# A minibinder and its variants on the surface of dUTP diphosphatase

The surface that this binder covers on dUTP diphosphatase is a stretch of β-strands bordered by loops. The strands present leucine, isoleucine and methionine side chains, while the loops add asparagines, aspartates, a tyrosine and an arginine.

Target sequence: MKTRGFEKVAKYMDVEFPMPERKTQFSAGYDISAAEEVVLEPGKLVLVPTGVKAYMQTGEFLGLHIRSSMAVKKHLMLVNNVGIIDADYYNNADNEGHIMVALMNMGTEAVTIPQGERIAQGIFFNYLTVDDDDKIEKAVRGGGFGSTGK

Starting minibinder, 65 residues: SPDEEEFIEGVEQVVYWRMQLRHEDALALALQKLERLKHDRLWGYILRQVVNVARQRIAAQRAAQ

The predicted pose of the binder on its target:
Amino acid sequence: MKTRGFEKVAKYMDVEFPMPERKTQFSAGYDISAAEEVVLEPGKLVLVPTGVKAYMQTGEFLGLHIRSSMAVKKHLMLVNNVGIIDADYYNNADNEGHIMVALMNMGTEAVTIPQGERIAQGIFFNYLTVDDDDKIEKAVRGGGFGSTGK
Amino acid sequence: SPDEEEFIEGVEQVVYWRMQLRHEDALALALQKLERLKHDRLWGYILRQVVNVARQRIAAQRAAQ
């Protein structure tokens, strides 16, 4: 039974990079690596492929946070501050649930992120809902087919 | 793709205004881009959070006044 985890997406099945893991017994975040080398020119945004997708339970989300070494030493910024990956992003019809990390180079020199370098941490969270939330009709996203409001 | 380049450049401009503390301009542009891409699974999630950052910055700026 699948409860929570990471899997490679098909495009990156044969590409070598570390799968997400926690470094210590008490750390909360799973280290997420770049699936390929990318170069970020000063002032430019790049979507860094991770090669992975994440599955989780209803009522959970995966929060993505930039690693301090990327922010402080490389002058990179996660443009959405915290990436929020919904449970129904997994295996969606548009991109298979492939997690991309949107990094911008805020420095003055080009930055190269090698394949396999850890760029972000992923933490699984629970979220709470308001009273009668289950009585409100929700948009059907077709198990990740990329449409809403149907 | 041409659409992707437009949205990359849009987010770059949002960040440029964020750095200048022009948070309301950043929000307006982020909302404009989100309206076009709210159904895109990748860009939808990125832009919703970019909007949230701008709103948080506006709220923080107003609380400091």

The binder's first helix lies over target Leu45, Val79 and Met104, and its third runs from target Asp88 and Tyr89 to Asn80 and Asn81. All structures and outcomes here are computed predictions, untested by experiment. Each variant is compared with the working design, the best one so far.

## E4I

Glu4, in the binder's first helix, only grazes target Leu47. With isoleucine in its place, predicted binding is weaker. The variant cannot be placed reliably on the target, and so slight a contact does not explain the loss. Glutamate may help by stabilizing the amino end of the helix.

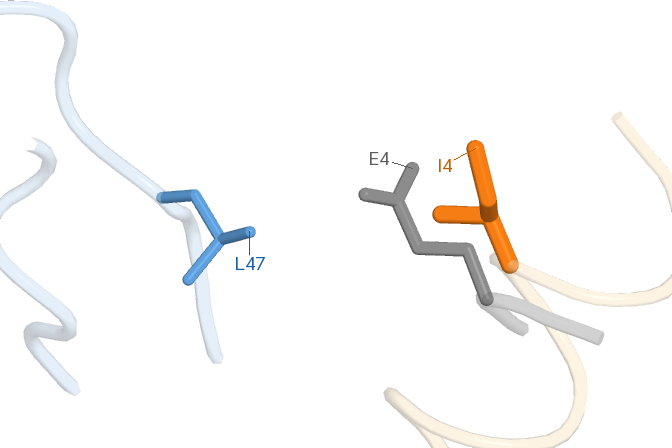
E4I beside target Leu47, with the old side chain in gray, the new one in orange and the target residue in blue. Only one of the repeated predictions is pictured each time, with dashes for its possible hydrogen bonds; the text follows the consensus of the predictions, so the two can differ.

## V53L

Binder Val53, in the third helix, rests against target Asn81. Lengthening it to leucine leaves predicted binding about the same. Leu53 just brushes target Val79 and Asn81, and binder Val50 loses its contact with Val79. The position seems to tolerate a little extra size without profiting from it.

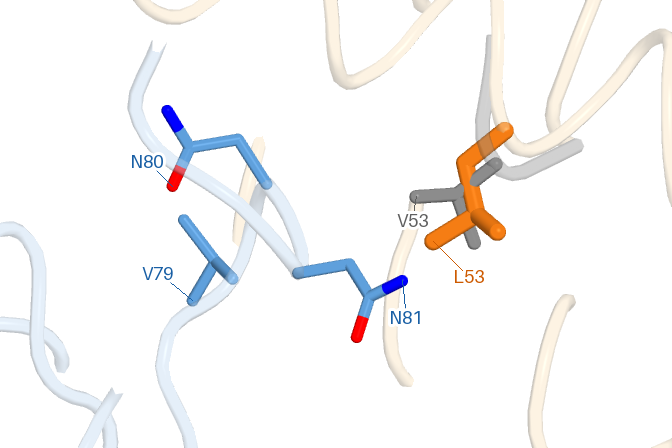
V53L with target Val79, Asn80 and Asn81.

## E12H

Histidine replaces binder Glu12, a first-helix residue that lies against target Lys44, Leu45 and Met104 and hydrogen-bonds to the Leu45 backbone. The predicted effect is negative, and no dependable bound arrangement emerges. A largely neutral ring probably cannot match a flexible carboxylate that reaches the backbone beside a lysine.

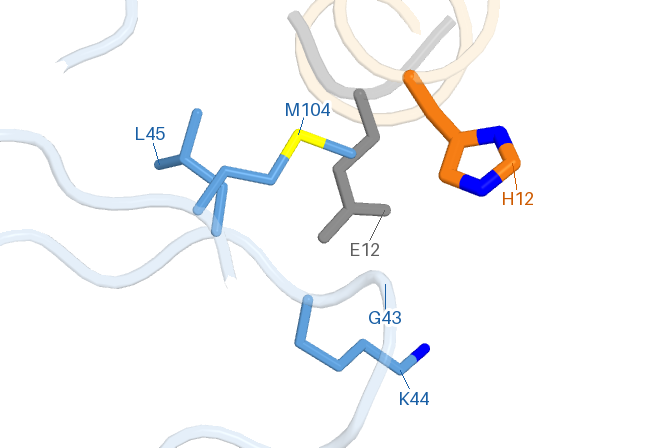
E12H with target Gly43, Lys44, Leu45 and Met104.

## Q49G

Gln49, in the binder's third helix, contacts target Asn80 and Ile84. When it becomes glycine, predicted binding is much stronger, and this variant becomes the working design.

Gly49 hardly meets target Asn80, but binder Ile46 now reaches target Leu47 and Ala102, and binder Arg41 fits more closely against target Asp88. The likely reading is that glutamine holds the helix away from the surface. Glycine usually costs helical stability, but here the better seating of its neighbors appears to outweigh that cost.

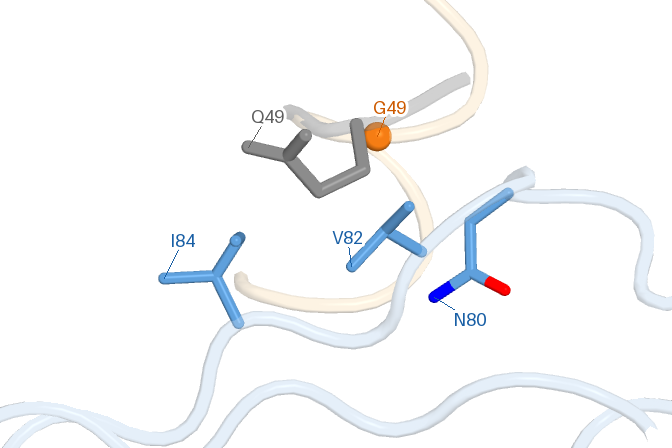
Q49G with target Asn80, Val82 and Ile84.

## R48N

Binder Arg48, also in the third helix, sits near the like charge of target Arg141. Exchanging it for neutral asparagine has a strongly negative predicted effect. The bound position becomes uncertain, and the contacts offer no explanation. Asparagine is a poor helix former, which could be especially costly next to Gly49.

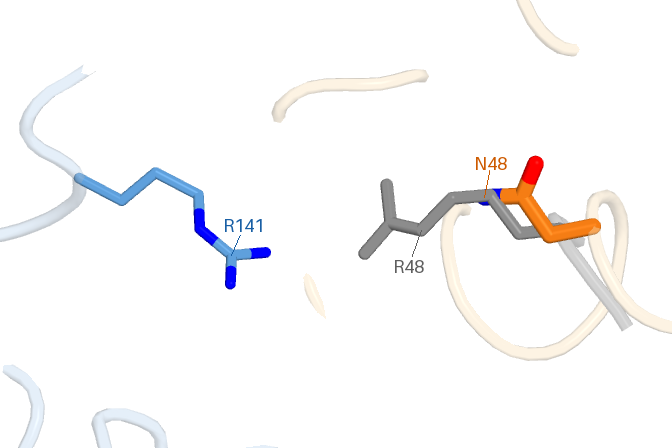
R48N laid onto the earlier design's pose, near target Arg141.

## L42I

Leu42, early in the binder's third helix, lies against target Met100. Its isomer isoleucine gives weaker predicted binding. Ile42 still meets Met100, but neighboring Arg41 gives up its hydrogen bond, salt bridge and packing with target Asp88 and pairs with target Asp94 instead. Branching nearer the backbone may shift this end of the helix.

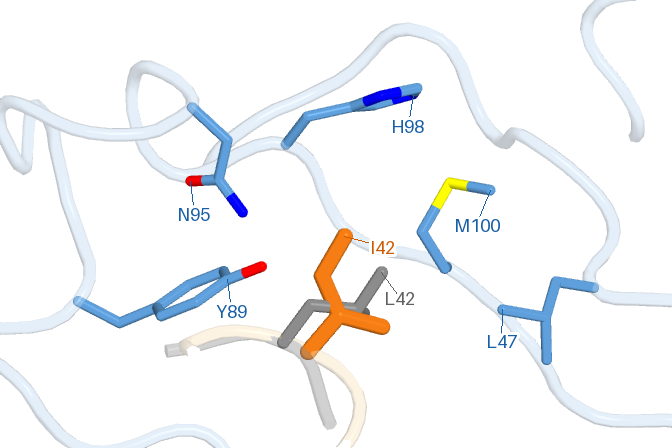
L42I with target Leu47, Tyr89, Asn95, His98 and Met100.

## R41V

Valine replaces binder Arg41, which forms a salt bridge and a backbone hydrogen bond with target Asp88, contacts target Tyr89, Asn92 and Asp94, and lies near target Arg141. Predicted binding weakens. Val41 touches Tyr89, Asn92, Asp94 and Arg141 but misses Asp88, and binder Tyr45 parts from Tyr89. A short, branched side chain probably fills this space among the loops less well.

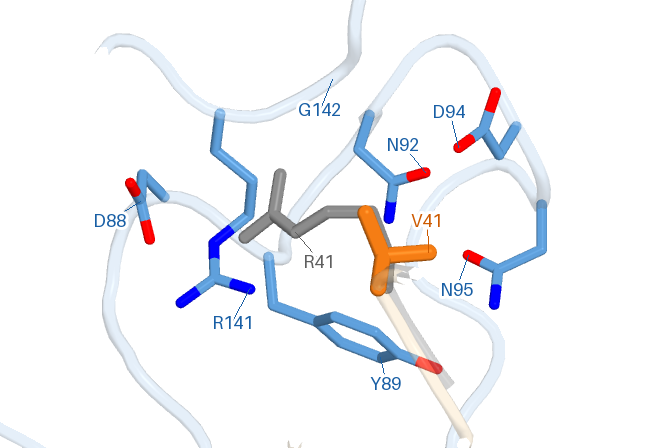
R41V among target Asp88, Tyr89, Asn92, Asp94 and Arg141.

## G49Y

Binder Gly49, which only skims target Asn80, is changed to tyrosine. Predicted binding is far weaker, and the binder finds no well-defined placement. This agrees with the comparison between glutamine and glycine: the helix seems to need a close approach here, which a large side chain would obstruct.

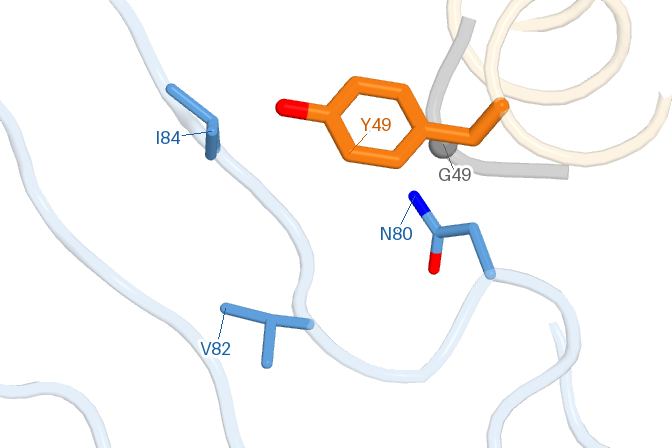
G49Y with target Asn80, Val82 and Ile84.

## V53Y

This mutation puts tyrosine at binder position 53, where valine contacts target Asn81. The predicted effect is large and negative. Tyr53 keeps that contact, but others along the helix change. Binder Tyr45 moves from target Tyr89 to Ile84, binder Ile46 leaves target Leu47, and binder Arg41 sits less closely against target Asp88. Since leucine is tolerated in the starting design, the bulkier ring may be enough to displace the helix.

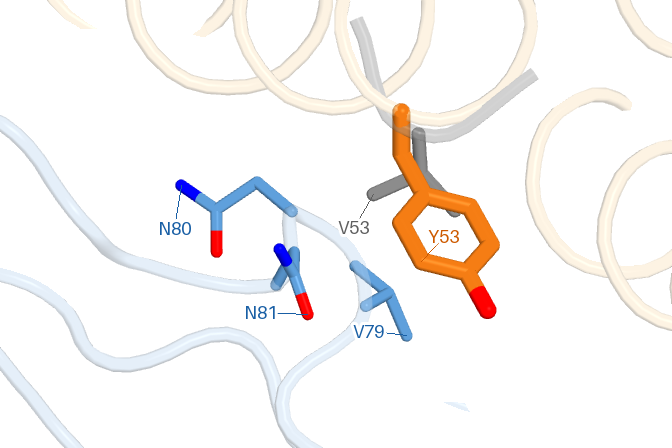
V53Y with target Val79, Asn80 and Asn81.

## R18Y

From the binder's first helix, Arg18 donates a hydrogen bond to the backbone of target Val79. Tyrosine here makes predicted binding much weaker. The ring lies against target Met77, but the hydrogen bond is gone, as are the contacts of binder Val15 with target Val79 and binder Ile46 with target Leu47. The arginine's bond plausibly holds the binder in register in a way that the new packing cannot.

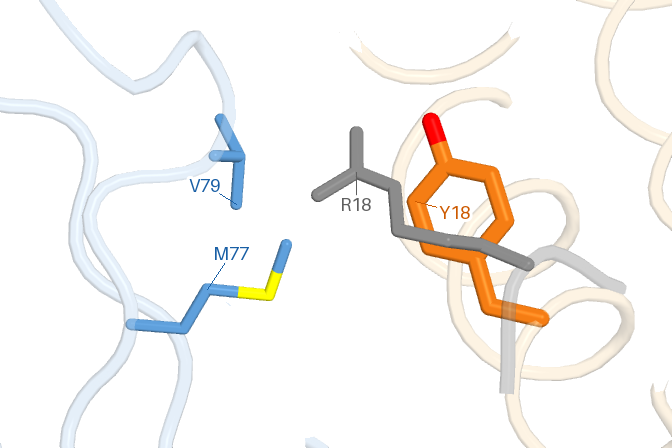
R18Y with target Met77 and Val79.

## W43L

Trp43, in the binder's third helix, rests on target Leu47. Reducing it to leucine has a positive predicted effect, and W43L joins Q49G in the working design.

Leu43 makes only glancing contact with Leu47, while binder Phe7 now settles on target Leu45 and Leu47. Binder Ile46 trades Leu47 for target Asn80, and binder Arg41 loses some packing with target Asp88 but keeps its polar bonds. Removing the large indole apparently lets the first helix cover this hydrophobic patch.

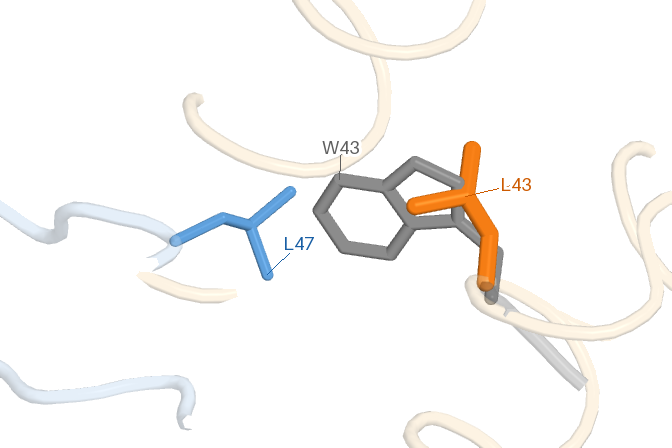
W43L beside target Leu47.

## R41M

Binder Arg41 now bonds to target Asp88, touches target Tyr89, Asn92, Asp94 and Arg141, and hydrogen-bonds through its own backbone to Asp94. With methionine, predicted binding is essentially unchanged, so arginine stays. Met41 retains the backbone bond and the contacts with Tyr89, Asn92 and Asp94. The salt bridge thus looks dispensable, perhaps because losing the charge also relieves repulsion from Arg141.

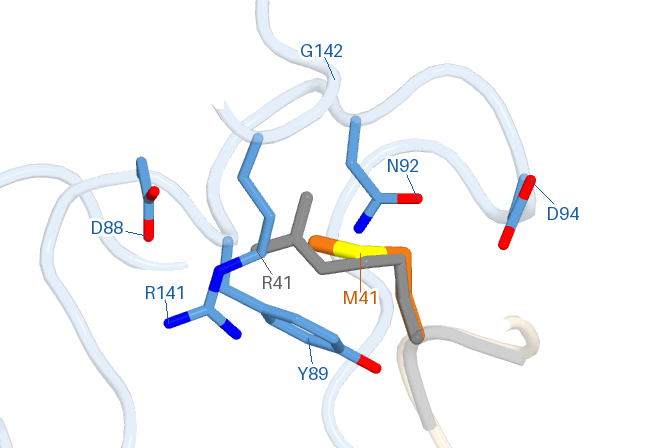
R41M among target Asp88, Tyr89, Asn92, Asp94 and Arg141.

## F7I

Isoleucine takes the place of binder Phe7, whose ring spans target Leu45 and Leu47 from the first helix. Predicted binding falls sharply. Ile7 makes no lasting contact with the target, and binder Ile46 loses target Asn80. Hydrophobic character alone seems insufficient without the reach and breadth of the ring.

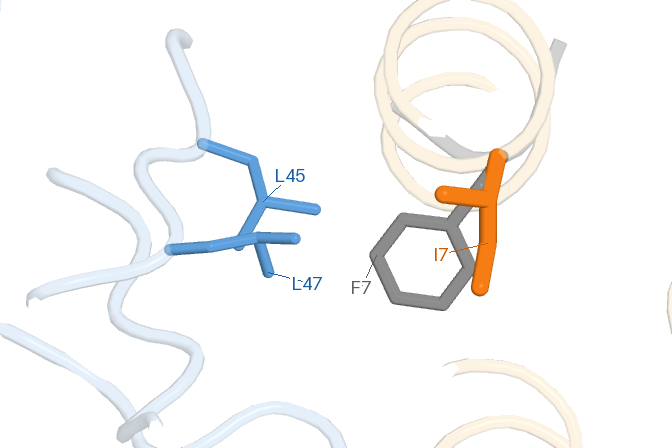
F7I with target Leu45 and Leu47.

## H39E

His39, in the binder loop before the third helix, lightly touches target Asp94. The predicted effect of glutamate here is neutral, and the mutation is not kept. Glu39 is just as marginal to the interface, probably leaving its charge free to face the solvent.

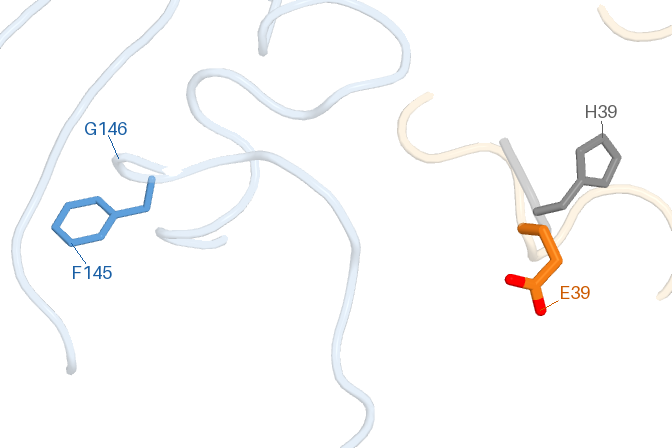
H39E with target Phe145 and Gly146.

## L42G

Glycine removes the side chain with which binder Leu42 meets target Met100. The result is much weaker predicted binding, with no trustworthy model of the complex. The likely costs are lost hydrophobic contact and a more flexible helix. Together with L42I, this suggests that both the size and the shape of leucine matter.

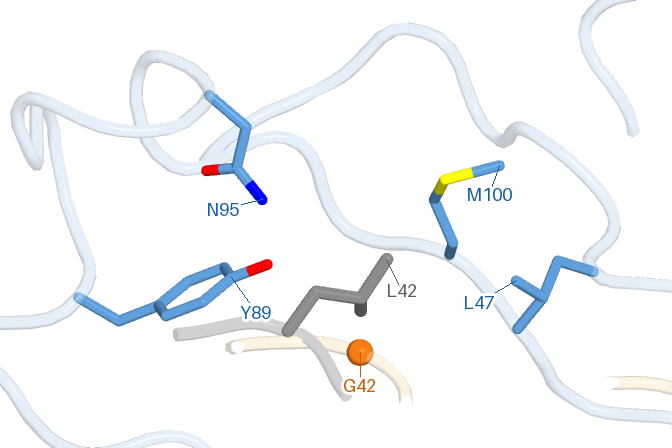
L42G laid onto the earlier design's pose, with target Leu47, Tyr89, Asn95 and Met100.

## R41Y

Tyrosine replaces binder Arg41, which pairs with target Asp88 and contacts the surrounding loop residues. Predicted binding holds about level, and the working design is unchanged. Like methionine, Tyr41 lies against target Tyr89, Asn92 and Asp94 and keeps the backbone hydrogen bond to Asp94. Size appears to count for more than charge, although the valine comparison comes from a design that still has Trp43.

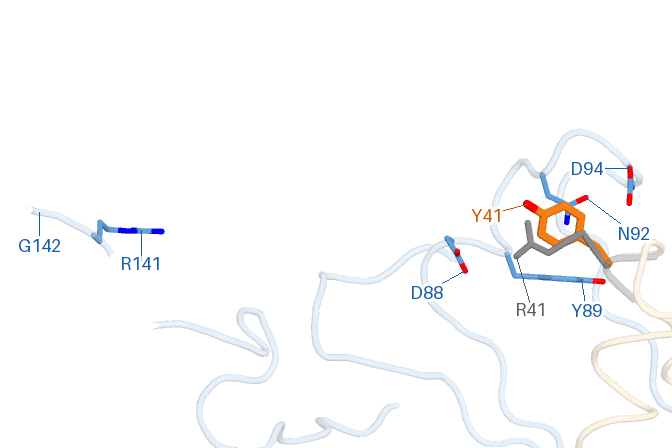
R41Y among target Asp88, Tyr89, Asn92, Asp94 and Arg141.

## Y16Q

Tyr16, in the binder's first helix, hydrogen-bonds to the backbone of target Gly43 and leans on target Met104. Changing it to glutamine makes no appreciable difference to predicted binding, and tyrosine is retained. Gln16 has no persistent target contact, which implies that the tyrosine's interactions bring little net benefit.

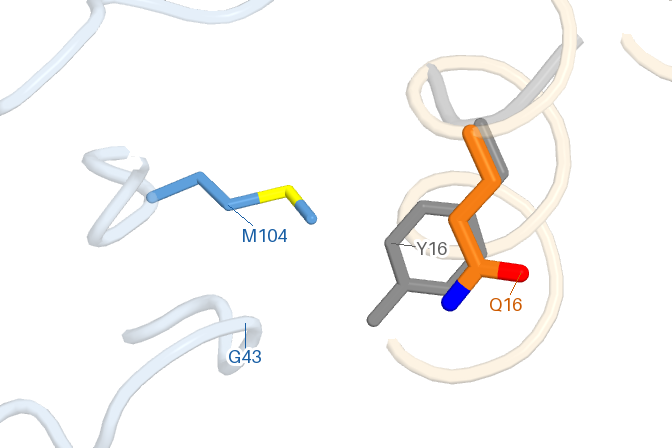
Y16Q with target Gly43 and Met104.

## Q49G+W43L

The best design overall carries Q49G+W43L. Its predicted binding is much stronger than that of the starting design, and its interface is modelled with confidence.

Final sequence: SPDEEEFIEGVEQVVYWRMQLRHEDALALALQKLERLKHDRLLGYILRGVVNVARQRIAAQRAAQ

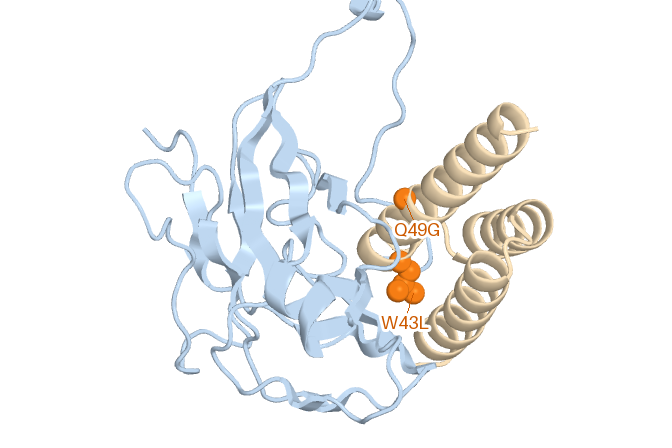
The final complex, with the target in pale blue, the binder in pale orange and the Q49G+W43L changes as orange spheres.

## What this target wants from a binder

On the binder's first helix, the predictions favor an aromatic ring at position 7 over target Leu45 and Leu47, glutamate at 12 to meet target Lys44 and the Leu45 backbone, and arginine at 18 for the backbone of target Val79. Binder Ile8, Val11, Val15 and Met19 complete the hydrophobic face, though no variant tests them. Binder Glu4 is preferred to isoleucine despite its scant contact.

On the third helix, they favor leucine at 42 against target Met100, leucine over tryptophan at 43, and glycine at 49, which appears to let binder Ile46 reach the surface. Position 41 accepts a long or large side chain, charged or not, and position 53 suits a modest aliphatic one. Elsewhere, binder positions 16 and 39 tolerate the substitutions tried.

The predictions argue against bulk at 49, tyrosine at 18 or 53, histidine at 12, β-branched residues at 7, 41 or 42, glycine at 42 and asparagine at 48. Overall they favor a binder that keeps its anchoring side chains and is trimmed enough between them for both helices to lie close to the target.